Engineer: A glutamate in a target loop lies within reach of two binder helices. The target is an SRPBCC family protein from Kribbella: MMIEFSYTLTDPAVLPGWEQHHEVAGAPGSDLLWSGFPGDVGITTSEAEIRTRFDWVPLLHIAGELIAIVDRLTDPGAVATYSFTESADELRFERSRELVRISATFTDSVLTTTMPELSDAVRRFVPAVLDDLTARYPGLAQNPLTTELRDAVARRSQSPS

The starting minibinder is: MDFSRLSFEDDEELFRFLSSLGSDRRLHRDFFEYLRKEGDFELLYRTKRVHRENPERFPFFRR

Structure prediction before any mutation:
């Protein structure tokens, strides 16, 4: 059951992130995570989609949290939540056996996927965000946060069982 | 709530203000929306930093 994460960057004229006013190469990772690269995220299956329309989702924050969410979902019957940084909204991931249900506070849409497909989709999404952002902001490639996120994805690349 | 008269010389004043909003998730969300609408992006970044640095104090919009 196919699943894909996607994103858009918000026009800096609409909402500038922290990176518009500060050098990224030496920036504190927490400022890049919480205040940098604002945008929106979408989650799509063949049957349905969940998509934010907030303009302010910090893309590195959600990318990093998705890695942690996949780790938490390795436990039988696990539930994991992404809490948005500037509202009370959430994404909720509910594992039952090999199925994962994804829901959100801001829409009635519910997605269903498998644990291996979710893991693989996150493992594609995080490098895609990092590749795009480092191409746009070359100094970001030098920031330790970028290395930390790439390493976190690589360590989670064990064969699905 | 009317945020238009607020000014914060340092992060301690900001911390005290954010603490005065208590655990009311709507007030914290309203403040973020106000800052975005006013274009006070430096204060927006500072506010997010104070929230992140004091996770046991702020409601975090998770409930």
């Amino acid at each position: 059951m196919m699943i894909e994460f996607s994103y858009t960057l918000t026009d800096p004229a609409v909402l500038p992130g922290w990176e518009q006013h500060h050098e990224v190469a030496g920036a504190p990772g927490s400022d890049l995570l919480w205040s940098g690269f604002p945008g929106d995220v979408g989650i799509t299956t063949s049957e349905a989609e969940i998509r934010t329309r907030f303009d302010w989702v910090p893309l590195l924050h959600i990318a990093g949290e998705l890695i942690a969410i996949v780790d938490r979902l390795t436990d039988p019957g696990a539930v994991a939540t992404y809490s948005f940084t500037e509202s009370a909204d959430e994404l909720r991931f509910e594992r039952s056996r090999e199925l994962v249900r994804i829901s959100a506070t801001f829409t009635d849409s519910v997605l269903t996927t498998t644990m291996p497909e979710l893991s693989d989709a996150v493992r594609r999404f995080v490098p895609a965000v990092l590749d795009d952002l480092t191409a746009r902001y070359p100094g970001l490639a030098q920031n330790p946060l970028t290395t930390e996120l790439r390493d976190a994805v690589a360590r989670r690349s064990q064969s699905p069982s | 709530m009317d945020f238009s008269r607020l000014s914060f010389e340092d992060d301690e004043e900001l911390f005290r203000f954010l603490s005065s909003l208590g655990s009311d998730r709507r007030l914290h969300r309203d403040f973020f929306e106000y800052l975005r609408k006013e274009g006070d992006f430096e204060l927006l970044y500072r506010t997010k930093r104070v929230h992140r640095e004091n996770p046991e104090r702020f409601p975090f919009f998770r409930r």

Analyst: That is the target's Glu86. Every structure and binding effect here is a model's prediction, not an experimental result.

Engineer: Each trial alters the current lead, initially this minibinder. What about Arg36Val in helix 2 with Tyr45Leu in helix 3?

Analyst: The pair ranks far lower, with no reliable pose. Arg36 originally touches target Leu15 and Trp56 and pairs with Glu86, while Tyr45 hydrogen-bonds to the target backbone at Pro16 and Gly17. Neither replacement has a polar tip, but their effects cannot be separated.

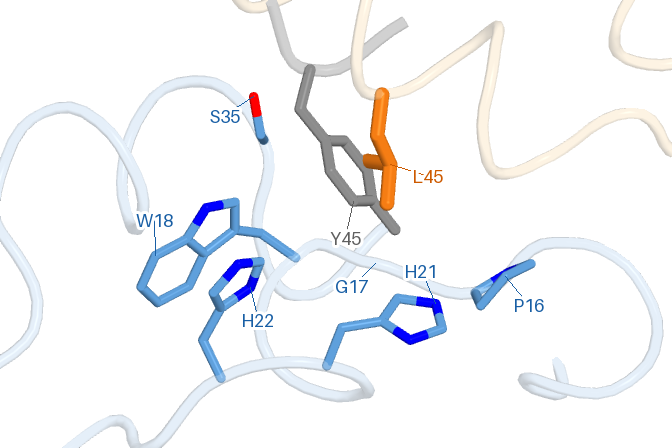
Tyr45Leu near target Pro16, Gly17 and Trp18, with the old side chain gray, the new orange and the target blue. The close-ups each come from a single predicted structure, whose polar contacts are dashed; some don't hold up in repeat predictions, and the text doesn't count them.

Engineer: And Tyr45Glu with Phe61Arg, in the tail loop?

Analyst: They are predicted to diminish binding sharply, leaving placement uncertain. Charges replace two rings: Tyr45 against target Trp18, His21 and His22, and Phe61 against target Glu86 and Ser87. Either loss could matter.

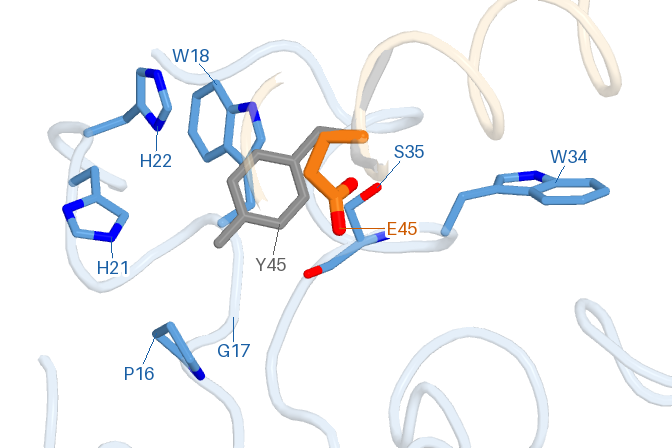
Tyr45Glu, overlaid on the earlier pose, near target Trp18, His21 and His22.

Engineer: What does Arg62Lys do in that tail?

Analyst: The ranking is essentially unchanged. Both side chains are positive and neither holds a lasting target contact. The starting design stays.

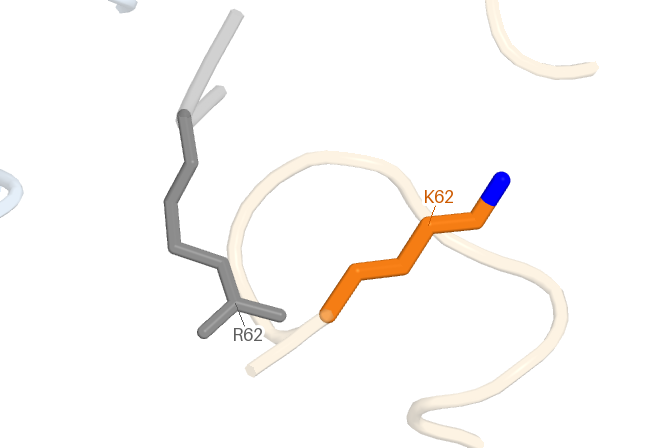
Arg62Lys, with the old binder overlaid on the new pose and no target residue close enough to draw.

Engineer: How about Tyr45Glu with Arg52Glu, both in helix 3?

Analyst: That ranks much lower and gives no dependable pose. Besides losing the tyrosine, it turns an arginine resting on target Ser30 and Trp34 into an acid near Asp31. Repulsion is plausible, though untested alone.

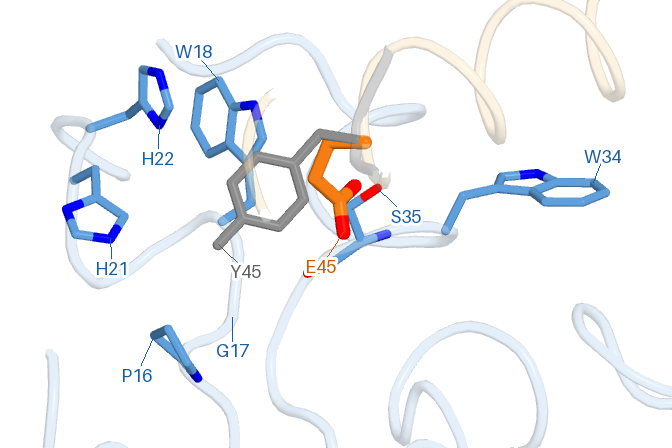
Tyr45Glu, overlaid on the earlier pose, near target Trp18, Trp34 and Ser35.

Engineer: And Lys48Glu, on the same helix?

Analyst: It is predicted to diminish binding severely, with no trustworthy pose. Lys48 forms a salt bridge with target Glu86 and a hydrogen bond to the Trp34 backbone. Reversing its charge probably replaces attraction with repulsion.

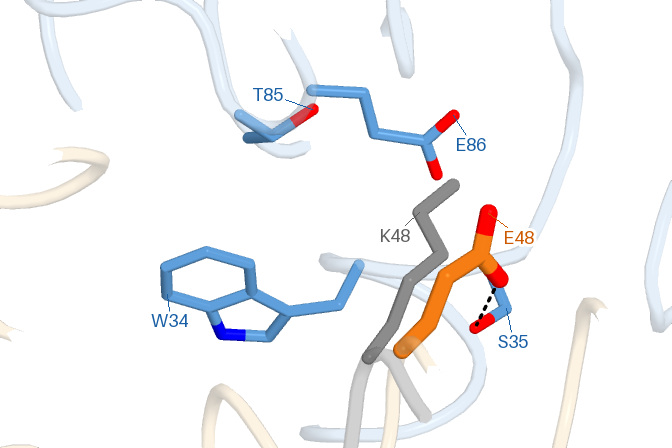
Lys48Glu near target Trp34, Ser35 and Glu86.

Engineer: What about Arg29His with Phe32Arg, in helix 2?

Analyst: Together they are predicted to boost binding, and both enter the current lead. Arg29 only grazes target Glu86 and Ser87, whereas histidine nestles against them and hydrogen-bonds to their backbone. Arg32 keeps phenylalanine's contact with Glu86, adding a salt bridge there and a bond to the target's Thr85 backbone. Polar partners seem to suit this loop.

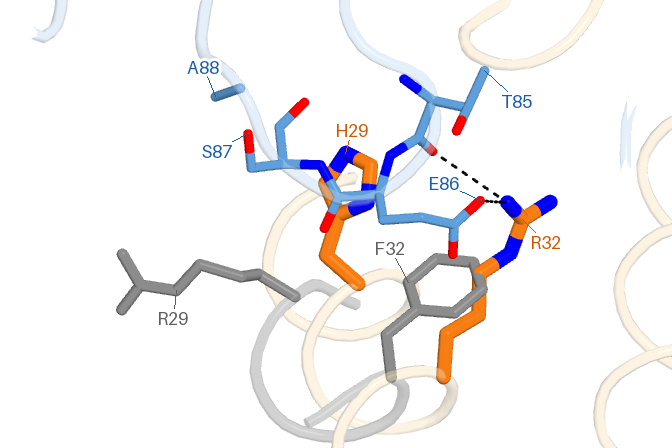
Arg29His and Phe32Arg beside target Thr85, Glu86 and Ser87.

Engineer: How do Lys48Thr and Arg62Phe fare?

Analyst: They rank far lower. Phe62 leans on target Trp34 more than arginine does, but short, neutral threonine loses lysine's salt bridge and backbone bond. Binder Arg32 also loses its bond to target Thr85. Given Lys48Glu, I suspect the missing lysine.

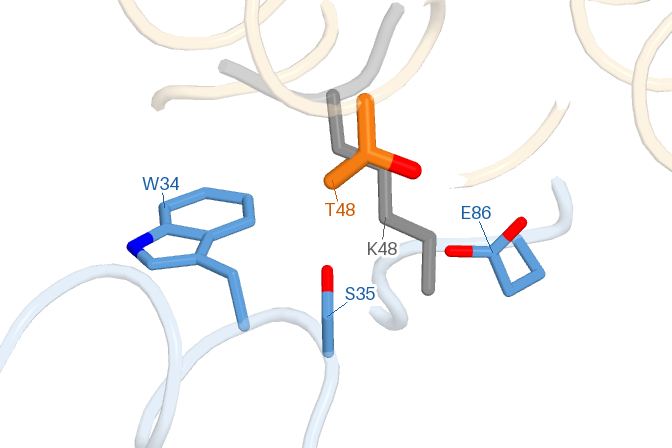
Lys48Thr near target Trp34, Ser35 and Glu86.

Engineer: And Phe41Tyr, in helix 3, with Lys48Glu?

Analyst: Again the ranking is far lower, and the pose unresolved. Phe41 normally covers nonpolar Leu15 and Pro16 on the target. Since Lys48Glu is so damaging alone, this says little about the added hydroxyl.

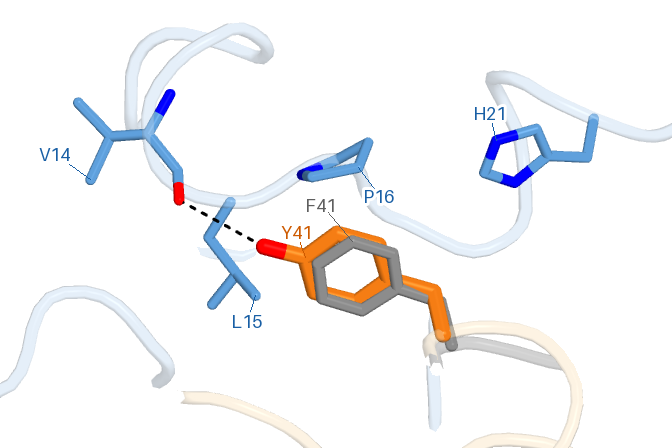
Phe41Tyr near target Val14, Leu15, Pro16 and His21.

Engineer: What happens with Arg52His?

Analyst: It ranks higher and becomes the current lead. Histidine gives up arginine's hydrogen bond to target Ser30 and salt bridge with Asp31, but still touches Ser30 and Trp34 and now hydrogen-bonds to Trp34. Binder Lys48 settles against target Trp34 and Ser35, suggesting that a shorter neighbor lets the helix sit better.

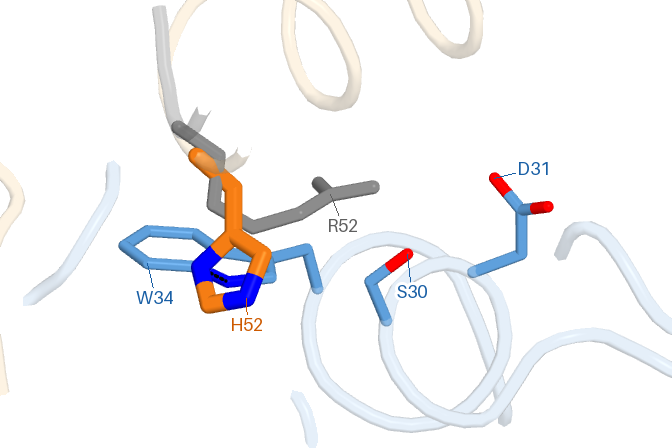
Arg52His beside target Ser30, Asp31 and Trp34.

Engineer: And Arg32Phe, restoring the original residue?

Analyst: The reversal is predicted to diminish binding. Phenylalanine still touches target Glu86, but the salt bridge and Thr85 backbone bond disappear, and the pose shifts. This isolates a contribution from Arg32, probably through its charged tip.

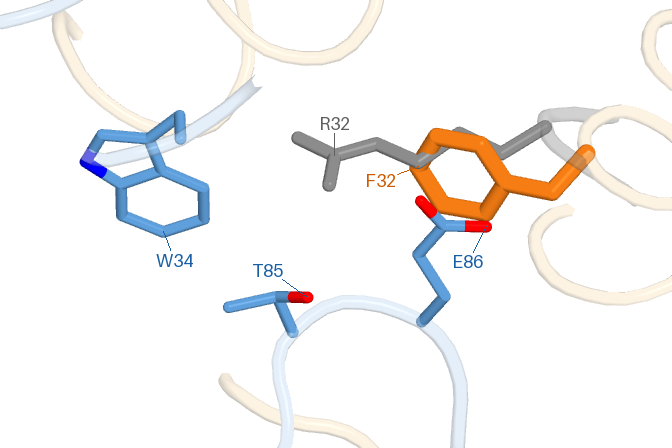
Arg32Phe near target Trp34, Thr85 and Glu86.

Engineer: What about Arg36Leu?

Analyst: It ranks much lower. Leucine keeps the contact with target Leu15 but loses Trp56 and the Glu86 salt bridge. Arginine apparently supplies both a long stem for the nonpolar surface and a charge for the acid.

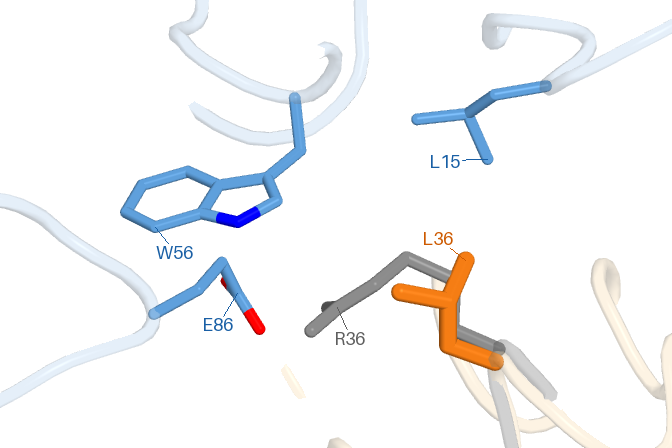
Arg36Leu near target Leu15, Trp56 and Glu86.

Engineer: How does Arg25Pro fare, in helix 2?

Analyst: This swap ranks lower. Neither residue touches the target consistently, so direct contacts do not explain it. Proline may disturb the helix, which would fit binder His29 losing its current hydrogen bond to the target's Thr85 backbone.

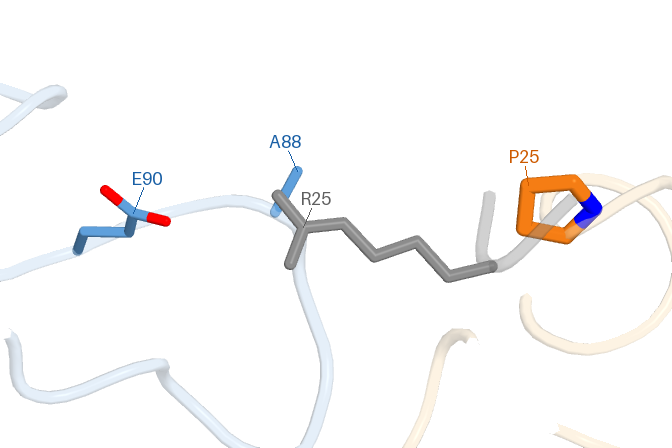
Arg25Pro near target Ala88 and Glu90.

Engineer: And Tyr45Glu by itself?

Analyst: Alone, it is predicted to diminish binding. Glutamate retains only target Trp18, losing the Pro16 and Gly17 backbone bonds and the contacts with His22 and Ser35. Binder Glu42 and Lys48 lose hydrogen bonds too, so the ring may help position its neighbors.

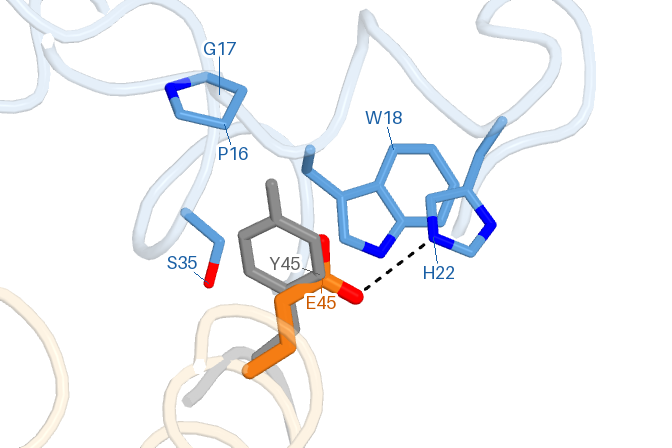
Tyr45Glu near target Pro16, Gly17, Trp18 and His22.

Engineer: What does His52Ser do?

Analyst: Serine is predicted to boost binding and joins the current lead. It touches only target Trp34, dropping histidine's hydrogen bond there and its contact with Ser30. Fewer contacts cannot explain a gain, but the progression from arginine through histidine to serine suggests that space is tight.

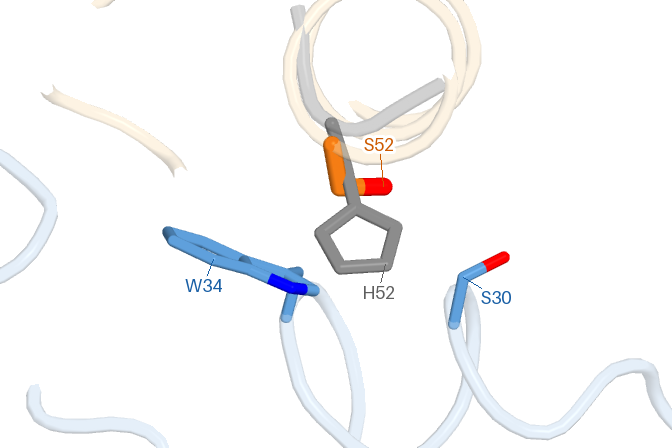
His52Ser beside target Ser30 and Trp34.

Engineer: And Tyr45Trp?

Analyst: The larger ring ranks lower. It spreads onto target Pro16 and His21 but loses tyrosine's backbone hydrogen bonds, and binder His29 slips off the Glu86 loop. Extra surface apparently cannot replace a well-placed hydroxyl.

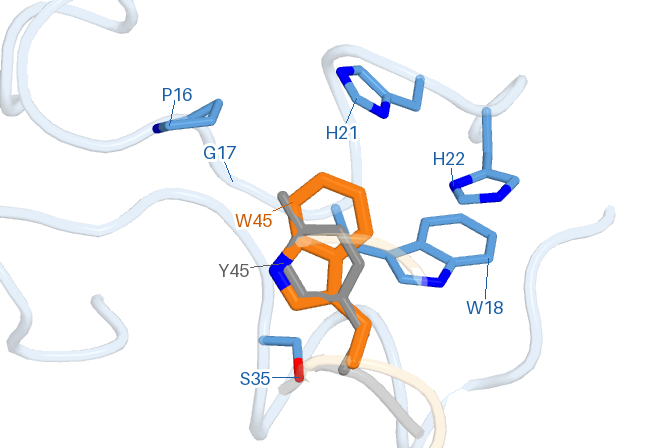
Tyr45Trp near target Pro16, Gly17, Trp18 and His21.

Engineer: What about His29Ala?

Analyst: A steep fall in rank follows. Alanine loses the bond to the target's Thr85 backbone and merely brushes Glu86 and Ser87. Binder Arg25 gains a bond to the Ser87 backbone, but that seems a poor substitute for histidine's fit. The current lead stays.

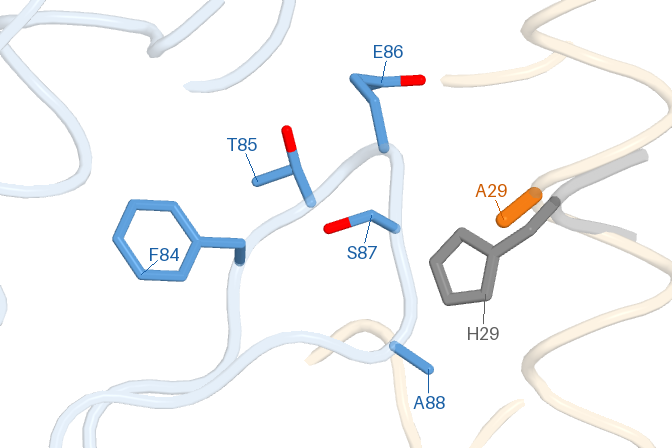
His29Ala near target Thr85, Glu86 and Ser87.

Engineer: Which design comes out best overall?

Analyst: The one carrying Arg29His, Phe32Arg and Arg52Ser. It ranks far higher than the start, with a confidently predicted interface: MDFSRLSFEDDEELFRFLSSLGSDRRLHHDFREYLRKEGDFELLYRTKRVHSENPERFPFFRR

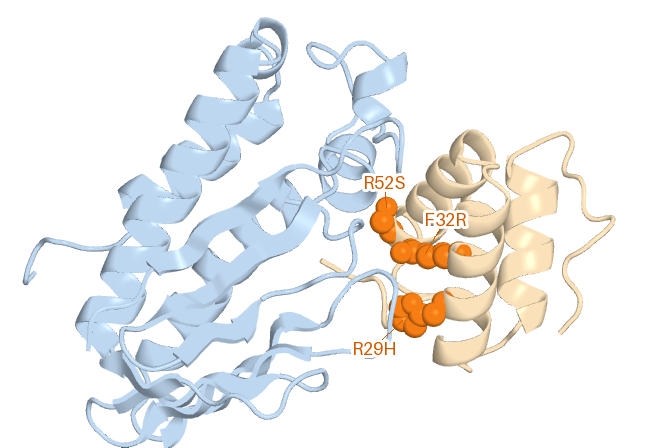
The final complex, with the target pale blue, the binder pale orange and side chains that differ from the start as orange spheres.

Engineer: So what does this target want from a binder?

Analyst: The predictions favor positive side chains around target Glu86, namely binder Arg32 and Lys48, with His29 hydrogen-bonding to the loop's backbone. They favor Arg36 reaching target Leu15 and Trp56, although its salt bridge is absent from the final model. Binder position 45 suits tyrosine, with its ring against target Trp18 and polar bonds to the nearby backbone, while position 52 suits something small beside target Trp34. Binder Phe41 covers target Leu15 and Pro16, and Arg49 and Arg63 pair with target Asp31 and Glu65, but none is tested alone. The predictions argue against acids at binder positions 45 and 48, tryptophan at 45, nonpolar replacements at 29, 32 and 36, and proline at 25.